Designing a nanobody against a Campylobacter coiled-coil protein

A phenylalanine, the first of an adjacent pair in a helix, was the landmark of the site examined here, a stretch of helices and loops on a coiled-coil domain-containing protein from Campylobacter. The binder was a nanobody of 116 residues.

Target sequence, possibly one domain of the protein: MKSVDKVPAQALDQEAMEQMQSQTNPSDEYDTAKDEVEFEAAKAELEQSRSAIDQGFANYIAQNLTPELEELFFAEDKSAFFLAVEKEKEKFIENELAPKMDRVNEVGQKIADKKVGKDMHQAKQEFLKTHPNADFEAMKDFFENEVGAKKQKELLSMAPLDAFNEIYVMMGGEVSQELPKQIEGSYSQDDTSSRDGDLPANRF

Starting nanobody: QVQLQESGGGLVQAGGSLRLSCAASGNSPNLILMGWYRQAPGKEREFVAGIGVRSTSYADSVKGRFTISRDNAKNTVYLQMNSLKPEDTAVYYCAAYDYAEIRLYWGQGTQVTVSS

Modelled complex:
């Protein structure tokens, strides 16, 4: 399962998962194996805290019940007391769970970013195989600085390869399935992987 | 589940003493706020005495005559009532707060009658 939120953690242990991923991944930059293990661990930690939250609050309030809160209990009308206790529980839950939820979201976003980056890298390599003379940096600059916001939004909704092809045509390239072959060995220049993340795929 | 059982009520002459007990069954470490309330015929229920982790509190009408205490080993709160007056005649209720369940429990009450 490629969804970062649906991979069952109990199906694989951390070390086995890393071993299997390292054998199939083409590059460490887009490798999500360690991140996926961390994601499942973070989710498990969050769920453990969530399932124990009532006992955690019980321990907390037993040690943090102030005389002012006790005095609210002594009143005949308990409504202010229950409101105050409810507010304390809301604060406790937020302090206990929010950092763990943030960690889950952080790791999940890292995985999603790597998957988008891999897709962009592959699309760049494929585009350059069929357009060996294209200046990909000029295409990025054109998209960022010379394409209006409505057209940028349209391009960002497309598959990456289709967007690259359309940007190329907008800059004066030909609408064709193949470029004239000038030097076929120059296709190996597609290994400029440090630039595949510079085209804003997550904005695309 | 918590159940509260009051005992110790009865008939006593003015100036006399009674000791009420409220025994809690169930989750003993969860009951940290307990108190006594009373309701006389035709009147609203009123606070009498309360005990928390760091405090006790008394209604003005009973200060100096009533003492609240508890025995955590027995899960029991006590109300020592001295120098009783006819005005103290009421049904006395025990109340306890369970902080784990965020729930208030009441006993069934015990009658105290002070004759003049």
């Amino acid at each position: 399962m490629k969804s970062v939120d649906k991979v069952p953690a109990q199906a694989l242990d951390q070390e086995a998962m890393e071993q299997m991923q390292s054998q199939t991944n083409p590059s460490d930059e887009y490798d999500t194996a360690k991140d996926e293990v961390e994601f499942e661990a973070a989710k498990a930690e969050l769920e453990q805290s969530r399932s124990a939250i009532d006992q955690g609050f019980a321990n907390y309030i037993a040690q943090n019940l102030t005389p002012e809160l006790e005095e609210l209990f002594f009143a005949e009308d308990k409504s202010a007391f229950f409101l105050a206790v409810e507010k304390e529980k809301e604060k406790f839950i937020e302090n206990e769970l929010a950092p763990k939820m943030d960690r889950v979201n952080e790791v999940g976003q890292k995985i999603a970013d790597k998957k988008v980056g891999k897709d962009m890298h592959q699309a760049k390599q494929e585009f350059l195989k069929t357009h060996p003379n294209a200046d990909f940096e000029a295409m990025k600059d054109f998209f960022e600085n010379e394409v209006g916001a409505k057209k940028q939004k349209e391009l960002l909704s497309m598959a990456p390869l289709d967007a690259f092809n359309e940007i190329y045509v907008m800059m004066g390239g030909e609408v064709s399935q193949e470029l004239p072959k000038q030097i076929e060995g120059s296709y190996s220049q597609d290994d400029t992987s440090s630039r595949d993340g510079d085209l804003p795929a997550n904005r695309f | 589940q918590v159940q509260l059982q009051e005992s110790g009520g009865g008939l006593v002459q003015a100036g006399g003493s009674l000791r009420l007990s409220c025994a809690a069954s169930g989750n003993s470490p969860n009951l940290i706020l307990m108190g006594w309330y009373r309701q006389a015929p035709g009147k609203e229920r009123e606070f009498v005495a309360g005990i928390g982790v760091r405090s006790t509190s008394y209604a003005d009408s009973v200060k100096g005559r009533f003492t609240i205490s508890r025995d955590n080993a027995k899960n029991t709160v006590y109300l020592q009532m001295n120098s009783l007056k006819p005005e103290d005649t009421a049904v006395y209720y025990c109340a306890a707060y369970d902080y784990a369940e965020i729930r208030l429990y009441w006993g069934q009450g015990t009658q105290v009658t002070v004759s003049s």

All structures and binding effects came from computer models, and none was tested by experiment. Residues were numbered sequentially along each chain, not by an antibody convention. Each mutant was made from, and compared with, the best design so far, called the baseline. The first baseline, the starting nanobody, could not be placed on the target with confidence.

Mutant 1. Binder Leu33 in CDR1 was changed to Trp, and Ile51 in CDR2 to Asn. Neither original residue had known target partners. The mutant underperformed in silico and was discarded. Its placement was also uncertain, so neither the added bulk nor the added polarity could be singled out.

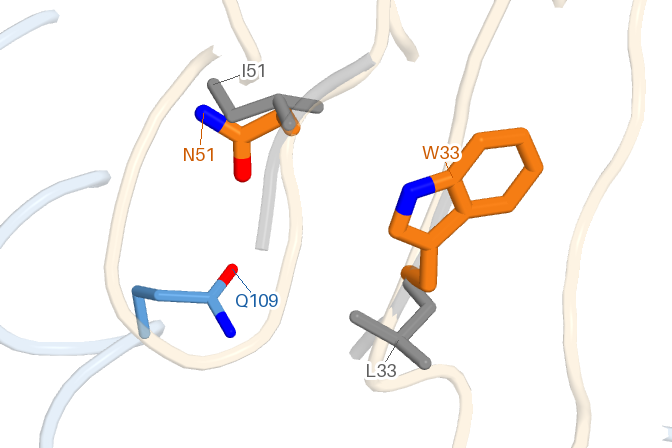
Leu33 to Trp and Ile51 to Asn near target Gln109, with the old binder laid onto the new pose, old side chains in gray, new ones in orange and target residues in blue. The close-ups each come from a single predicted structure, whose polar contacts are dashed; the text counts only contacts that most of the models share.

Mutant 2. Gly50 to Leu in CDR2 was combined with Ile102 to Arg in CDR3, both at positions without established contacts. Predicted binding was reduced. The pair introduced a branched side chain and a positive charge, but no reliable complex emerged to show what either did.

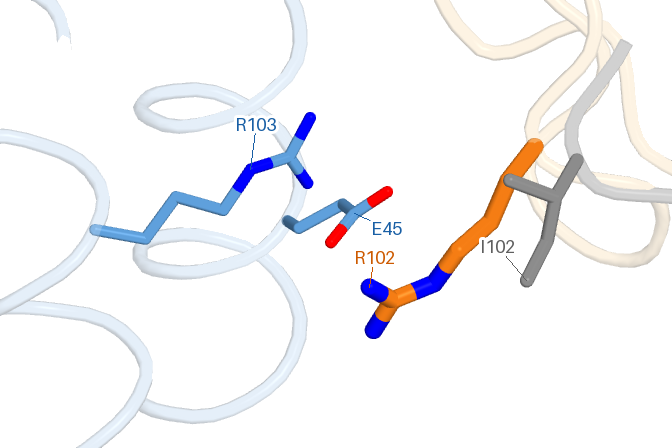
Ile102 to Arg with target Glu45 and Arg103, the old binder laid onto the new pose.

Mutant 3. Binder Leu33, its partners still unknown, was mutated to Arg alone. By the model, this mutant was less likely to bind. No contacts could be trusted, although the result suggested that a long, charged side chain was a poor substitute for leucine here.

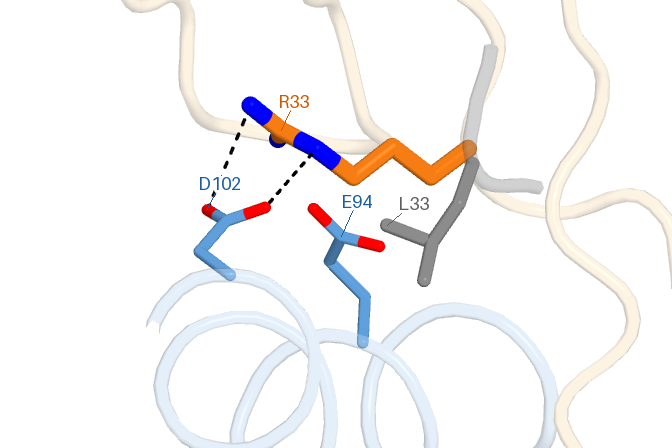
Leu33 to Arg with target Glu94 and Asp102, the old binder laid onto the new pose.

Mutant 4. Leu33 to Phe was paired with Leu104 to Ile in CDR3; neither leucine had a defined place on the target. Together the mutations were predicted to impair binding. Both preserved hydrophobic character while altering shape, but the binding geometry remained unresolved and the loss unexplained.

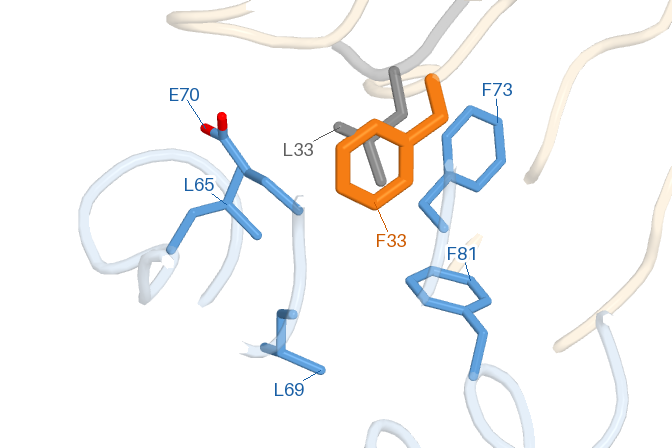
Leu33 to Phe with target Leu65, Leu69, Glu70, Phe73 and Phe81.

Mutant 5. Ser55, a CDR2 residue with no assigned contacts, was changed to Lys. The mutant underperformed the baseline in silico and gave no dependable pose. A positive charge might seem suited to such an acidic target, but a lysine generally helps only where it fits and can reach a partner.

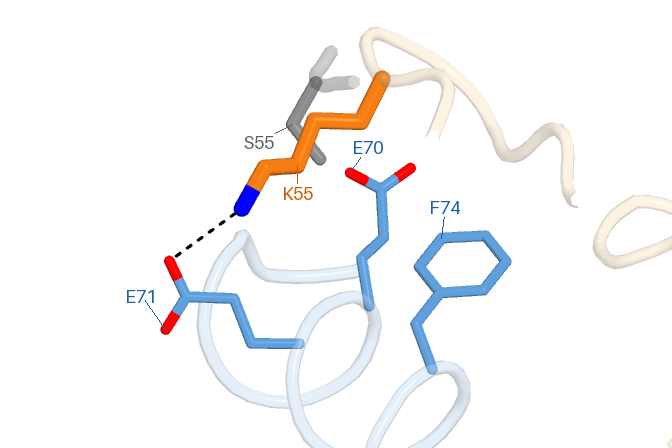
Ser55 to Lys with target Glu70, Glu71 and Phe74.

Mutant 6. Ile32 to Val shortened a CDR1 side chain whose target neighbors were undetermined. Predicted binding was essentially unchanged, and Ile32 was retained. The nanobody still had no settled position, so this said little about what the site required.

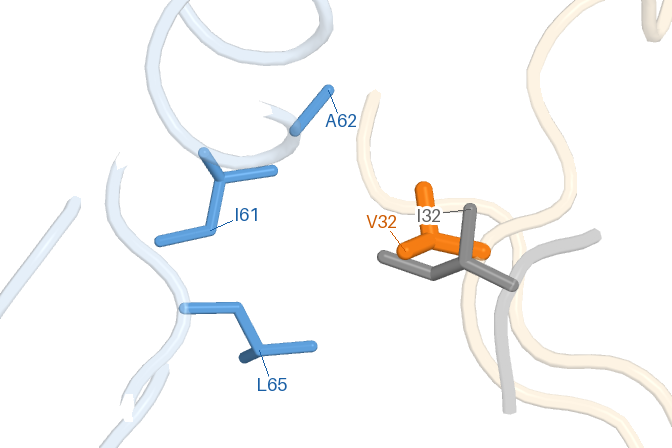
Ile32 to Val with target Ile61, Ala62 and Leu65.

Mutant 7. Ser55 to Lys returned alongside Tyr99 to Asp in CDR3, again without known contacts for the original residues. The model rated this mutant less likely to bind and offered no credible pose. Since Lys55 had already been unfavorable alone, the effect of trading the aromatic ring for an acid remained unclear.

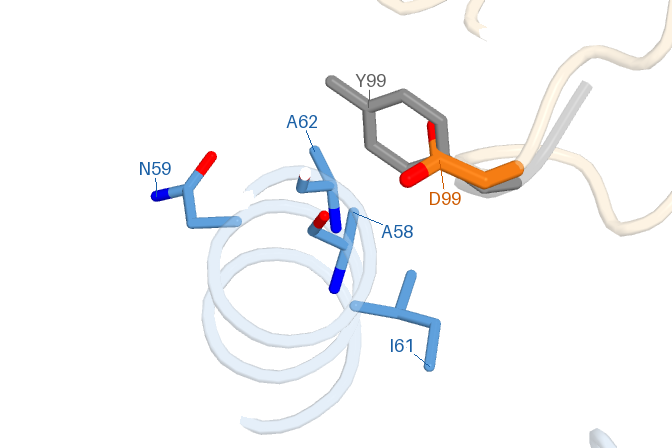
Tyr99 to Asp with target Ala58, Asn59, Ile61 and Ala62.

Mutant 8. Binder Ile102, which had no established partners, was changed to its isomer Leu. Predicted binding improved, and this mutant became the baseline. For the first time the complex was modeled with confidence, with Leu102 resting against target Phe57 and Lys89. Leucine branches one carbon farther from the backbone than isoleucine, which may have let it fit better between the aromatic ring and the lysine's hydrocarbon stem.

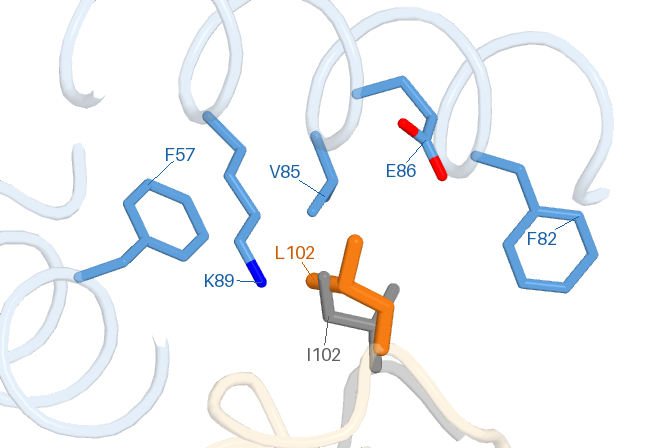
Ile102 to Leu with target Phe57, Phe82, Val85, Glu86 and Lys89.

Mutant 9. Leu33 to Trp was tried alone on the new baseline, where the leucine nestled among target Leu65, Glu70, Phe73 and Phe81. The mutant was far less likely to bind, by the model, and was dropped. The complex could no longer be placed reliably. The indole was probably too large for this mostly hydrophobic hollow, a reading consistent with the earlier losses whenever Trp, Arg or Phe occupied position 33.

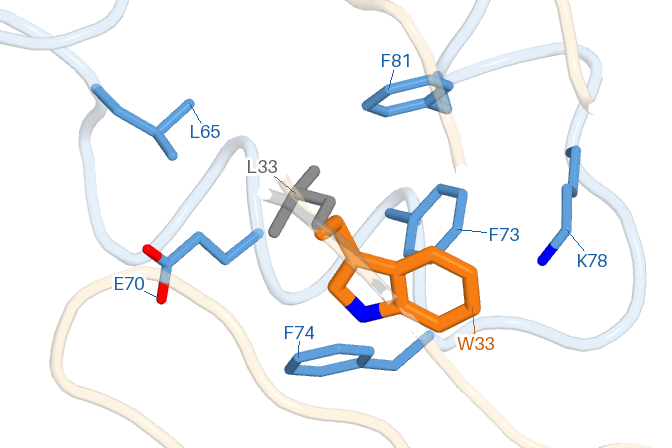
Leu33 to Trp, laid onto the earlier design's pose, with target Leu65, Glu70, Phe73, Phe74, Lys78 and Phe81.

Mutant 10. Gly52 in CDR2, which only grazed target Glu70 and Phe74, was replaced by Pro. Predicted binding fell sharply, and the pose again became uncertain. Proline restricts the backbone and removes its amide hydrogen, so it may have distorted the loop where it approached the target.

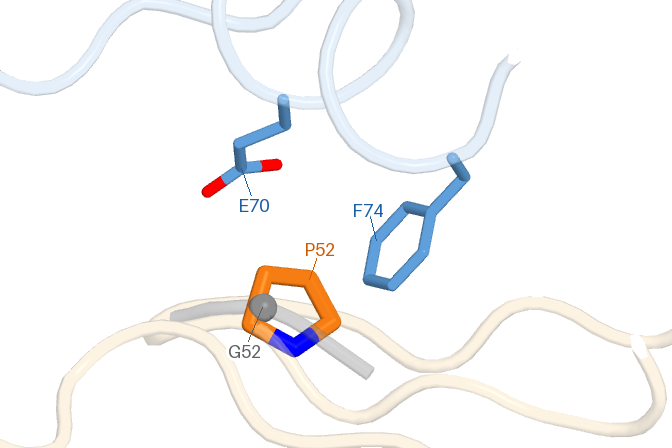
Gly52 to Pro with target Glu70 and Phe74.

Mutant 11. Gly52 to Ser was combined with Ala100 to Ser in CDR3. The glycine lay just within reach of target Glu70 and Phe74, while the alanine brushed Asp54, Gln55, Ala58 and Lys89. The mutant performed about as well as the baseline in silico and was not kept. Ser52 packed against and hydrogen-bonded to target Glu70, Ser100 lay against target Asp54, and binder Arg54 gained a salt bridge to Glu70. These polar contacts perhaps only repaid the cost of shedding water. The tolerance of serine also suggested that position 52 did not strictly require glycine.

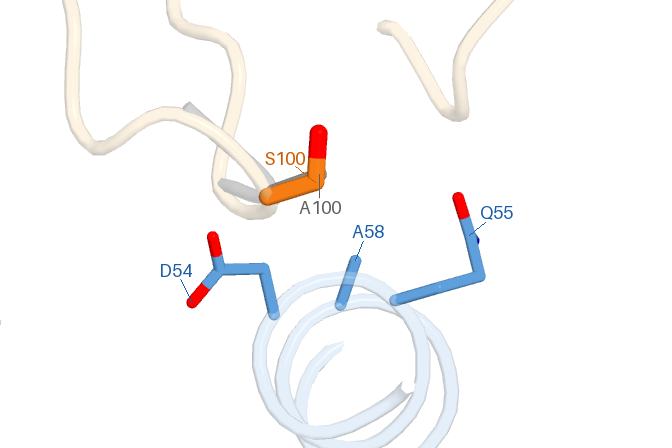
Ala100 to Ser with target Asp54, Gln55 and Ala58.

Mutant 12. Two CDR2 mutations were made, Arg54 to Leu and Ser57 to Lys. The arginine had hydrogen-bonded to the backbone of target Leu65, and the serine had lain against Phe74. The pair was predicted to improve binding and entered the baseline. Leu54 covered target Leu65, Thr66, Pro67 and Glu70, and its backbone hydrogen-bonded to Glu70. Lys57 ran along target Phe74 and Glu71, forming a salt bridge with the latter. Elsewhere, binder Phe47 met target Glu76, Val53 met Leu65, and Ser55 gained a backbone hydrogen bond to Glu70. Better nonpolar coverage and a well-placed charge may both have contributed, but neither mutation was tested alone.

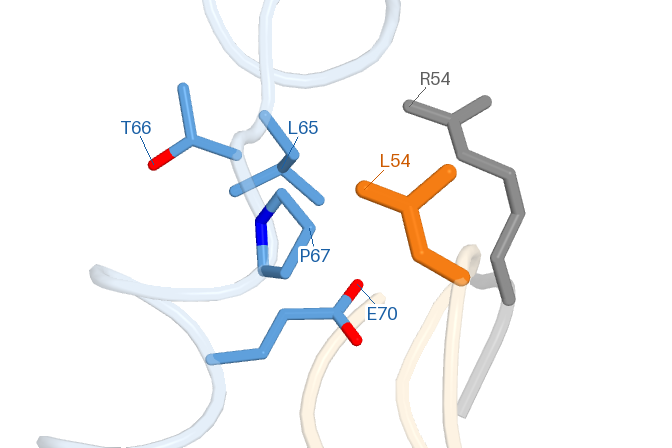
Arg54 to Leu with target Leu65, Thr66, Pro67 and Glu70.

Mutant 13. Binder Leu104, which sat against target Phe73, Lys78 and Phe82, was changed to Tyr. This mutant underperformed by a wide margin in silico and was rejected. Tyr104 kept the same neighbors and even added a hydrogen bond to Lys78. However, framework Phe47 lost its packing on target Glu76, and binder Glu46 also moved away from that like-charged residue. The larger ring may have pushed the framework out of position, although these shifts did not clearly account for so large a loss.

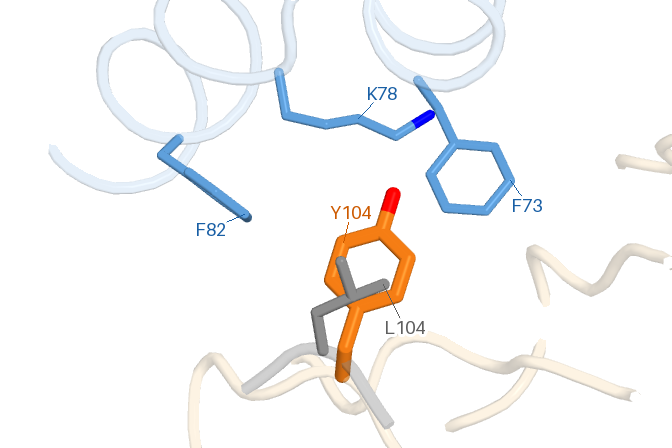
Leu104 to Tyr with target Phe73, Lys78 and Phe82.

Mutant 14. Leu54 to Ile altered the binder residue that covered target Leu65, Thr66, Pro67 and Glu70 and bonded to Glu70 through its backbone. The model found little difference in binding, so Leu54 stayed. Isoleucine reproduced all of these contacts. This patch apparently accepted either branching pattern, and the backbone hydrogen bond did not depend on which was present.

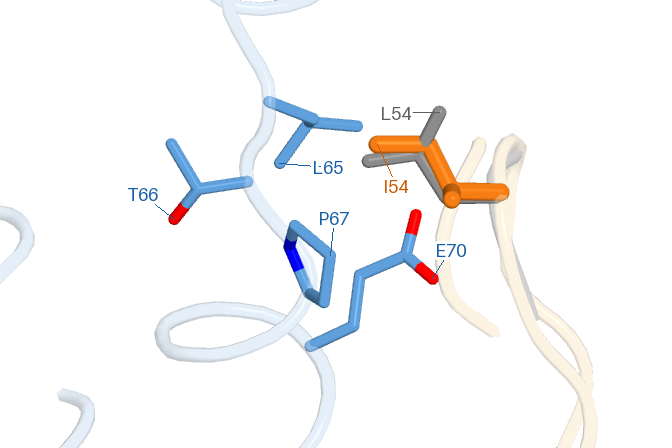
Leu54 to Ile with target Leu65, Thr66, Pro67 and Glu70.

Mutant 15. Ser55 to Thr was combined with Tyr99 to Phe. The serine had hydrogen-bonded to target Glu70 through both backbone and side chain, and the tyrosine had packed against Ala58, Ile61, Phe81 and Val85. The mutant outperformed the baseline in silico and replaced it. Thr55 preserved the bonds to Glu70 and added contact with Pro67, while Phe99 kept the tyrosine's neighbors; binder Leu54 lost touch with target Leu65. Threonine retained the short reach and hydroxyl that lysine had lacked, and phenylalanine plausibly spared a hydroxyl from nonpolar surroundings. Their separate contributions were not resolved.

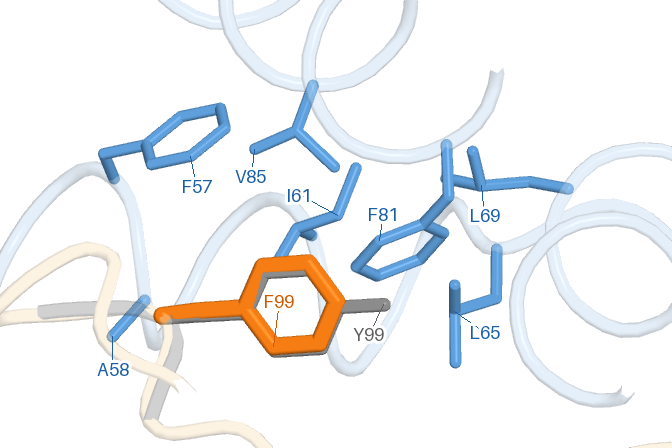
Tyr99 to Phe with target Phe57, Ala58, Ile61, Leu65, Leu69, Phe81 and Val85.

Mutant 15 was the best design overall, carrying Arg54 to Leu, Ser55 to Thr, Ser57 to Lys, Tyr99 to Phe and Ile102 to Leu. By the model it was far more likely to bind than the starting nanobody, although its interface was predicted with only moderate confidence.

Final nanobody: QVQLQESGGGLVQAGGSLRLSCAASGNSPNLILMGWYRQAPGKEREFVAGIGVLTTKYADSVKGRFTISRDNAKNTVYLQMNSLKPEDTAVYYCAAYDFAELRLYWGQGTQVTVSS

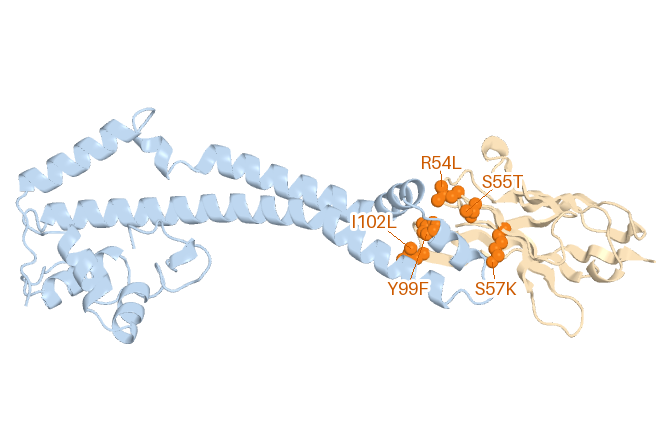
The whole final complex, with the target in pale blue, the binder in pale orange and the side chains that differ from the start as orange spheres.

The predictions favored a binder that covered the target's hydrophobic helical face with closely fitting side chains. Binder Leu33 and Leu104 met target Phe73 and its neighbors, Leu102 met Phe57, and the rings of Tyr97 and Phe99 both reached Phe81 and Val85. Ile32 and Val53 extended the coverage to target Leu65. Binder Asn30 and Tyr37 supplied hydrogen bonds to target Gln55 and Lys78, respectively, while Phe47 lay against Phe74 and Glu76, though these three positions were never varied.

At the acidic edge, the favored CDR2 combined Leu or Ile at position 54, a small hydroxyl-bearing residue at 55 and Lys at 57. This arrangement held target Glu70 with backbone and side-chain hydrogen bonds and paired Glu71 with a positive charge. The models argued against bulkier residues at binder position 33, Tyr at 104, Pro at 52 and Lys at 55. On this target, predicted binding appeared to depend more on fit than on simply adding hydrogen bonds.